# An antibody Fv against uracil-DNA glycosylase

The target is a uracil-DNA glycosylase, or possibly one domain of it.

Target sequence: MECENLKKCPFYNDKMDIESGLGQLYKRRYCEGDKTQCARYKVFQTLGREFVPVDLYPNMHERAKKIIEQNK

Starting Fv: VH: QVQLVQSGAEVKKPGASVKVSCKAFGYTFTDFDMHWVRQAPGQGLEWVGWINTDNGETKYAQKFQGRVTMTRDTSISTAYMELSRLRSDDTAVYYCARERLEGDTAPMDVWGQGTMVTVSS VL: DIQMTQSPSSVSASVGDRVTIACRASQDISKVFNWYQQRPGKAPQLLIYAASTLQSGVPSRFSGSGSGTDFTLTINSLQPEDFATYYCQQMLMTPVTFGGGTKLEIK

Co-folded model of the target and the binder:
Amino acid sequence: MECENLKKCPFYNDKMDIESGLGQLYKRRYCEGDKTQCARYKVFQTLGREFVPVDLYPNMHERAKKIIEQNK
Amino acid sequence: QVQLVQSGAEVKKPGASVKVSCKAFGYTFTDFDMHWVRQAPGQGLEWVGWINTDNGETKYAQKFQGRVTMTRDTSISTAYMELSRLRSDDTAVYYCARERLEGDTAPMDVWGQGTMVTVSS
Amino acid sequence: DIQMTQSPSSVSASVGDRVTIACRASQDISKVFNWYQQRPGKAPQLLIYAASTLQSGVPSRFSGSGSGTDFTLTINSLQPEDFATYYCQQMLMTPVTFGGGTKLEIK
């Protein structure tokens, strides 16, 4: 299930440093695959864009959980 | 069975270039990306760069940008690293290392035996 | 760039001892973190990936832990073949960076 936020997502648009092979994997898995597992998407859907840190990578599941718990 | 075999040791003068090869055995070469990592005598590991073995895209550490070129020849399952304008502090063992994508990580799971490049005047 | 600070730089221990090596990343790398073993005169070999998962063929006396910025490699019941240098590595961001290494010497 492709993420609807890709046009402005800094991760998808290569604004966040990542190792190139891993970056391609995360795009396939989270951005173009299952958005509901993406840490950035989880924070966006629960709290809104302003709560998504610029340094939150898609795989940072525990960090996303903490952000949501602290602001909900 | 999975193995990376590198070309032999090189002795070069300052200002020259060196091209190191890394031939893959026992797996589909284009399924795994390749890194190059160097180690100066008695020192630690330093990342040089990466190549996508399927499409040829590259990324280099900034200190090597403009001096390093990474290529591959998929017909012979071989990756190459060329370093130009050599200087004495380029003396090191140069390793190729295969990247395995595993879950959310990308370890370097197979390494070549290393190629010693000595730069001396 | 992410700095990987590894400690200690060397350690001397006896066969049968427990050895712990620490590595700190300068920013959060989640579990995108690996350990490598390098025996004298040899290429590095993957030991642990994803902070805590042993590579196939690695003895169970090796273990890894950590997430985020603080990571630990533990060797239980040190054996003579464990005499080597150990490197930590982050692989989340370019440039890929390694710790400075820990040389493990057997007394």

The site combines a helical stretch of the target, from Ser20 to Tyr30, with the loop residues Asp17 to Glu19 and a second segment from Tyr57 to Arg63. Antibody residues are labelled heavy or light, and all others belong to the target. Numbering runs sequentially along each chain and follows no antibody scheme. Every structure and binding effect here is computed, and none is measured.

## CDR-H2 and CDR-H3 along the helix

The first step, heavy N52P, is predicted to diminish binding relative to the start. In CDR-H2, heavy Asn52 grazes Gln24, whereas proline makes no lasting contact, and heavy His35 also stops resting against Glu19. Proline restricts the backbone and lacks an amide hydrogen, so it may unsettle the loop and its neighbours. The change is dropped.

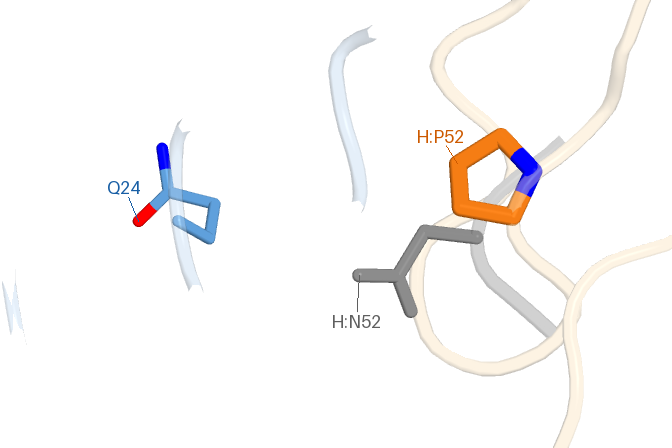
Heavy N52P beside Gln24, with the old side chain in gray, the new one in orange and the target's residues in blue. These views use one predicted model apiece and draw its polar contacts as dashes; only those that persist from model to model count as bonds in the text.

Heavy G103D, in CDR-H3, leaves predicted binding about the same and is not kept. The glycine backbone hydrogen-bonds to Arg29, while aspartate, despite its complementary charge, only brushes that arginine. Heavy Leu101 picks up contacts with Gly21 and Leu22, which may offset the lost bond.

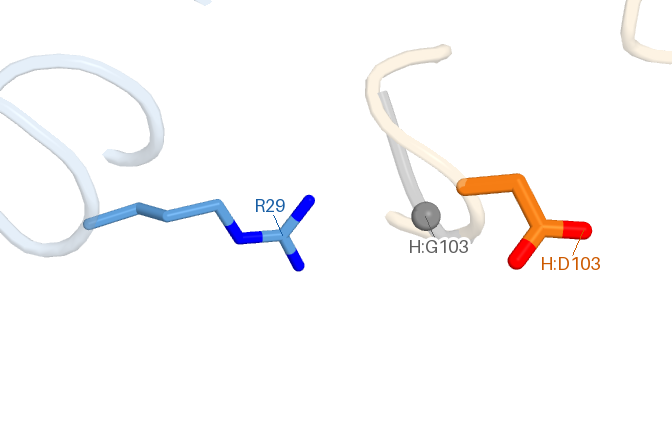
Heavy G103D with the target's Arg29.

The pair heavy E57N/G103D also scores level with the start, which stays in place. Heavy Glu57 in CDR-H2 lightly touches Gln24, and the shorter asparagine holds no contact. Heavy Asp103 again gives up the backbone bond to Arg29, while light Ser30 gains a hydrogen bond to Asn59.

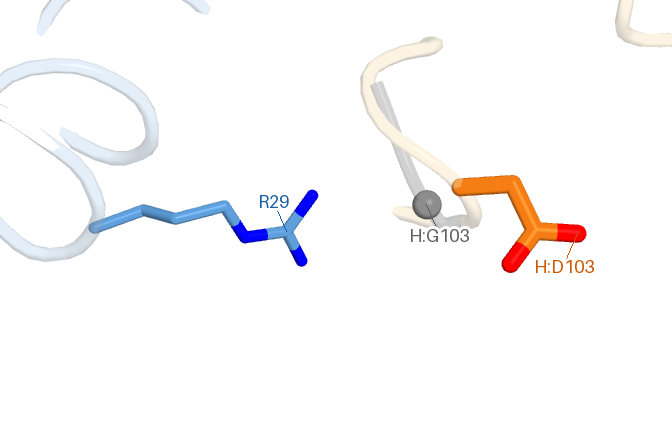
The heavy G103D change of this pair, next to Arg29.

## Side chains around Tyr57, Gln24 and Leu25

With light M93V, predicted affinity is essentially unchanged. This CDR-L3 methionine lies against Asp17 and Tyr57, and the shorter valine reaches only Asp17. Contact with Tyr57 from this position therefore looks dispensable, though methionine stays.

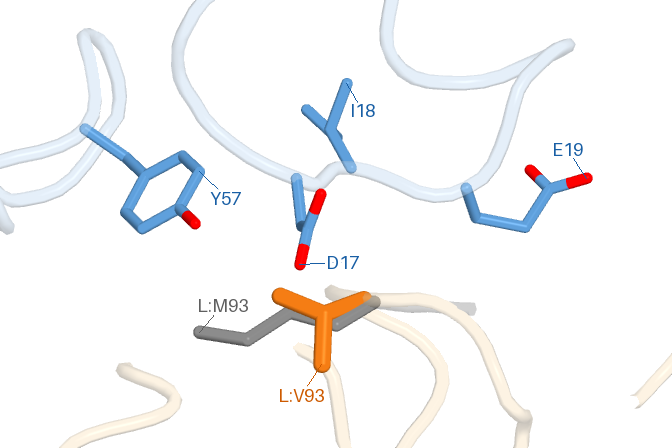
Light M93V among Asp17, Ile18, Glu19 and Tyr57.

Heavy E57T scores on a par with the start and is set aside. Threonine removes both a negative charge and the glancing contact with Gln24, suggesting that neither matters much in this background.

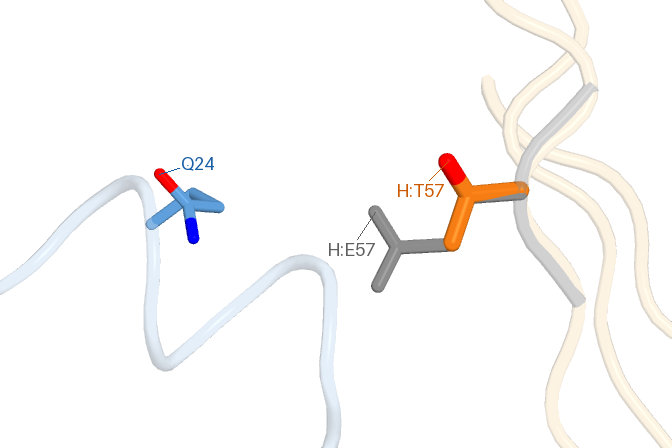
Heavy E57T near Gln24.

Next, heavy L101W/T105D is expected neither to enhance nor to reduce affinity. In CDR-H3, heavy Leu101 sits against Leu25, and tryptophan extends that footprint to Gly21 and Arg28. Heavy Thr105 skims Leu22, its replacement skims both Leu22 and Leu25, and heavy Trp50 gains contact with Gly21. Covering more of the helix brings no net gain, although the two changes could be cancelling each other. Neither is carried forward.

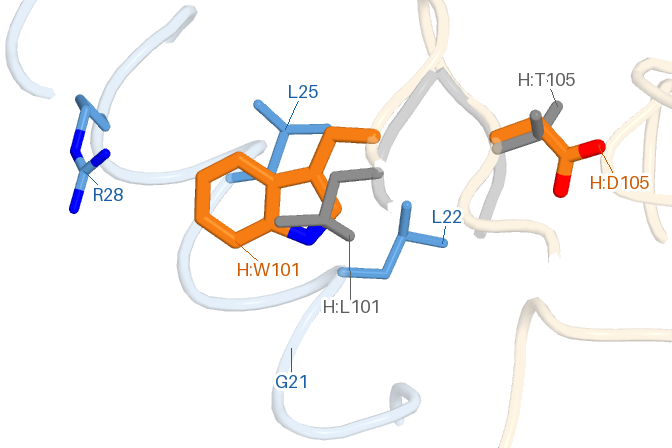
Heavy L101W/T105D against Gly21, Leu22, Leu25 and Arg28.

## CDR-L3 and the loop around Glu19

Light T94S is predicted to boost binding, giving a new best design so far. Threonine presses against Glu19, while serine sits only loosely beside Asp17, Ile18 and Glu19. Serine keeps the hydroxyl but lacks the branching methyl group, so it plausibly lets CDR-L3 settle against this acidic loop with less crowding.

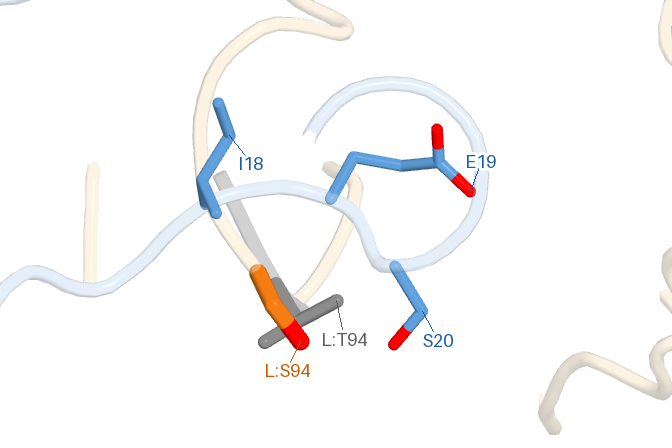
Light T94S alongside Ile18, Glu19 and Ser20.

With light M91L/S94T, predicted binding is weaker than in that design, and both changes are discarded. Light Met91 contacts Glu19, and leucine keeps this contact and adds Leu22. The restored threonine replaces serine's loose contacts by leaning on Glu19 and hydrogen-bonding to Asp17. The previous step makes threonine the likely culprit despite these contacts, but the leucine's own effect is not isolated.

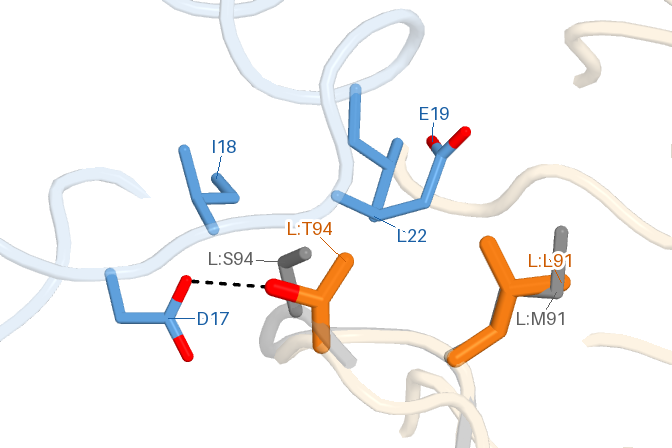
Light M91L/S94T with Asp17, Ile18, Glu19 and Leu22.

When heavy G103S is combined with light S94T, predicted affinity again falls. Heavy Ser103 preserves the backbone bond to Arg29, and light Thr94 meets Asp17 and Glu19 as in the last step. Elsewhere, heavy Leu101 gains contact with Gly21, heavy Asp104 with Tyr30, and light Val32 with Leu22. Threonine is the common element in these two pairs, consistent with a preference for serine there. Heavy Gly103 and light Ser94 remain.

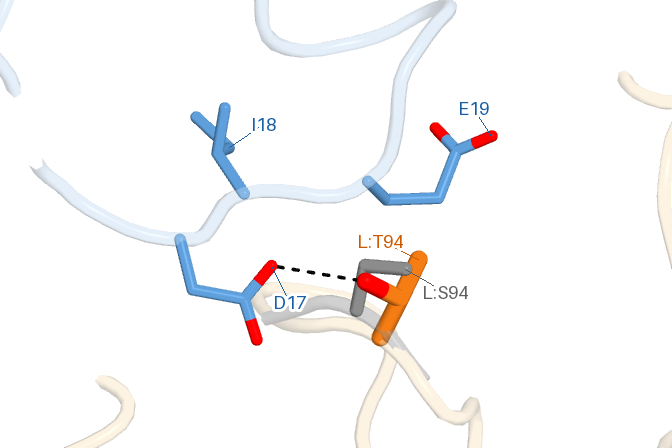
Light S94T facing Asp17, Ile18 and Glu19.

## Aliphatic residues of CDR-L1 and CDR-L3

Light I29V scores above the best design so far and is carried forward. Neither isoleucine nor valine at this CDR-L1 position holds a contact with the target, and heavy Asp104 actually loses a hydrogen bond to His61. The contacts do not explain the gain, though a smaller side chain might alter how the loop sits.

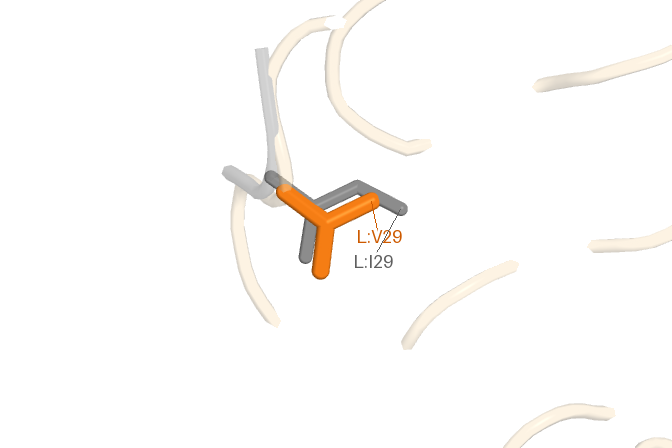
Light I29V, with no target residue near enough to draw.

For light L92D, predicted binding is far weaker, and leucine is retained. Light Leu92 in CDR-L3 nestles against Ile18 and Tyr57, while its backbone hydrogen-bonds to the backbone of Glu19. The aspartate variant cannot be placed reliably on the target, so its contacts are unknown. Most likely it removes hydrophobic packing and brings a charge that is costly to bury, particularly near Asp17 and Glu19.

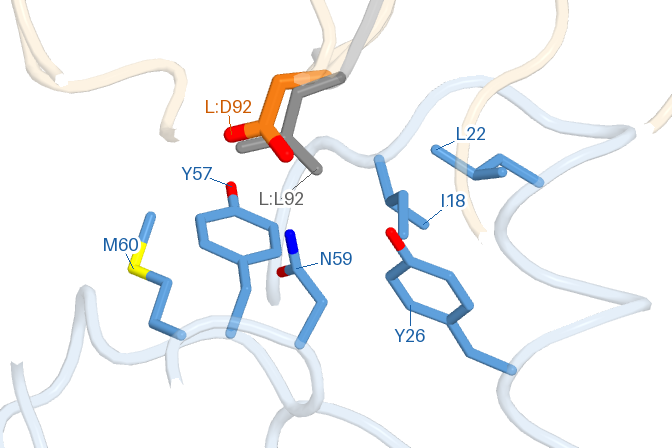
Light L92D laid onto the earlier design's pose, with Ile18, Leu22, Tyr26, Tyr57, Asn59 and Met60.

## CDR-H3 and the surface near Asn59

Heavy G103D, now in the design carrying light I29V/T94S, makes no real difference to predicted affinity. The backbone bond to Arg29 once more gives way to a faint touch, while heavy Asp104 gains packing against Tyr30. Glycine stays.

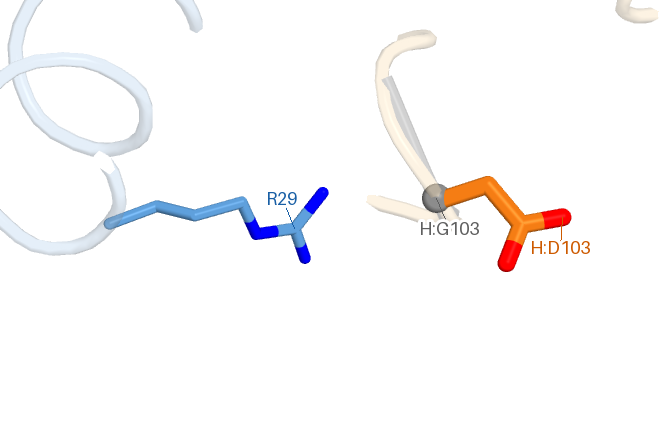
Heavy G103D shown beside Arg29.

Heavy P107A together with light K31N is expected to enhance affinity, and both join the best design so far. Heavy position 107, in CDR-H3, has no persistent target contact as either proline or alanine. Light Lys31 in CDR-L1 has none either, and asparagine just reaches Asn59. Heavy Asp104 gains packing with Tyr30, while light Ser30 loses its contact with Met60. Alanine may relax CDR-H3, or the neutral amide may suit this edge better than lysine, but the step cannot separate the two.

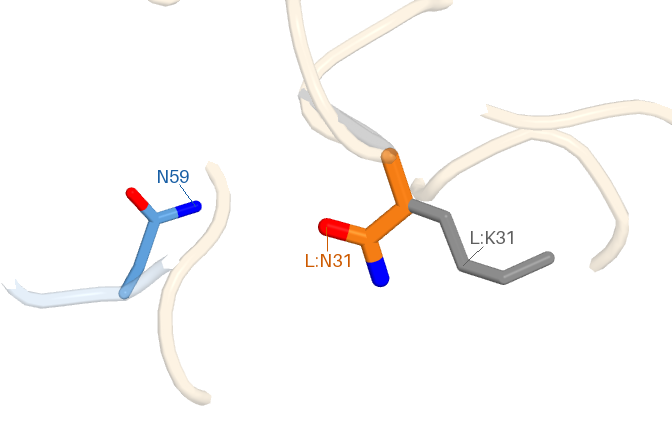
Light K31N next to Asn59.

Heavy L101M scores about even with that design and is not adopted. Leucine here lies on Leu22 and Leu25, and methionine covers both and adds Gly21, while light Val32 loses contact with Leu22. This patch of helix seems to accept hydrophobic side chains of different shapes.

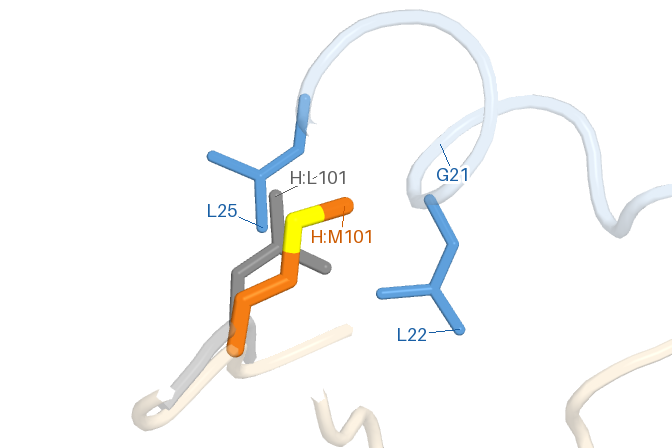
Heavy L101M over Gly21, Leu22 and Leu25.

With heavy G103D in this latest background, predicted binding again holds steady. Aspartate trades the backbone bond for a marginal contact with Arg29, as heavy Leu101 gains Gly21 and light Ser30 regains Met60. No salt bridge forms from the new side chain, perhaps because heavy Asp104 already pairs with the arginine. The change is left out.

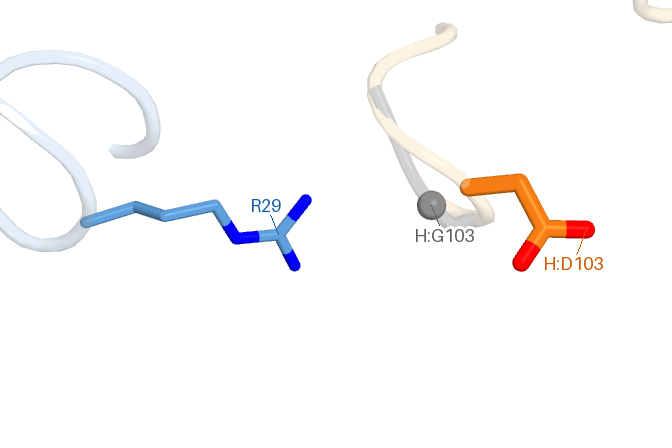
Heavy G103D and the neighbouring target residue Arg29.

## The interface as a whole

The best design overall carries heavy P107A and light I29V/K31N/T94S. Its predicted binding is far stronger than that of the start, and its interface is modelled with confidence.

Final Fv: VH: QVQLVQSGAEVKKPGASVKVSCKAFGYTFTDFDMHWVRQAPGQGLEWVGWINTDNGETKYAQKFQGRVTMTRDTSISTAYMELSRLRSDDTAVYYCARERLEGDTAAMDVWGQGTMVTVSS VL: DIQMTQSPSSVSASVGDRVTIACRASQDVSNVFNWYQQRPGKAPQLLIYAASTLQSGVPSRFSGSGSGTDFTLTINSLQPEDFATYYCQQMLMSPVTFGGGTKLEIK

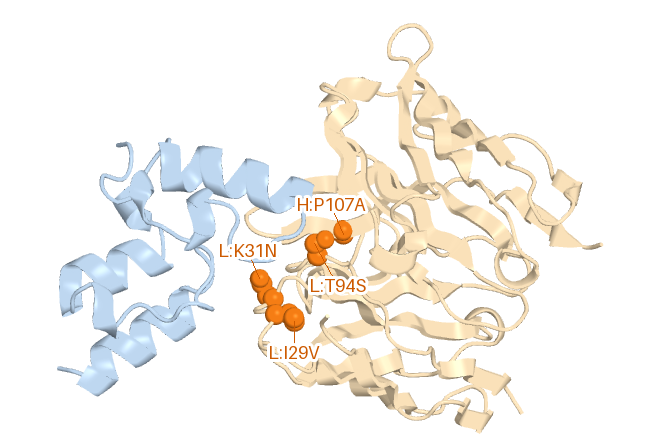
The final complex, with the target in pale blue, the antibody in pale orange and the side chains that differ from the start as orange spheres.

The predictions favor a binder that holds the Glu19 loop with CDR-L3 and the helix with CDR-H3. The clearest requirement is at light 92, where a hydrophobic leucine covers Ile18 and Tyr57 and pairs its backbone with Glu19. Light 94 does better as a small serine, which in the final model makes a backbone hydrogen bond with Asp17.

On the helix, heavy Asp104 forms a salt bridge with Arg29 and hydrogen-bonds to Tyr26 and Tyr30, also reaching His61. An acidic residue looks well suited there, although no step tests it. Heavy His35 on Glu19 and heavy Trp50 on Ser20, Gly21 and Gln24 are likewise untested. Heavy 101 accepts leucine or methionine against Leu22 and Leu25. Heavy Asn52 and heavy Glu57 both end up hydrogen-bonded to Gln24, though the latter is replaceable in the starting background.

Away from the main contacts, the predictions favor valine at light 29 and the combination of heavy Ala107 with light Asn31. They argue against aspartate at light 92, threonine at light 94 and proline at heavy 52, and they offer no reward for a second acid near Arg29 or for extra contacts alone.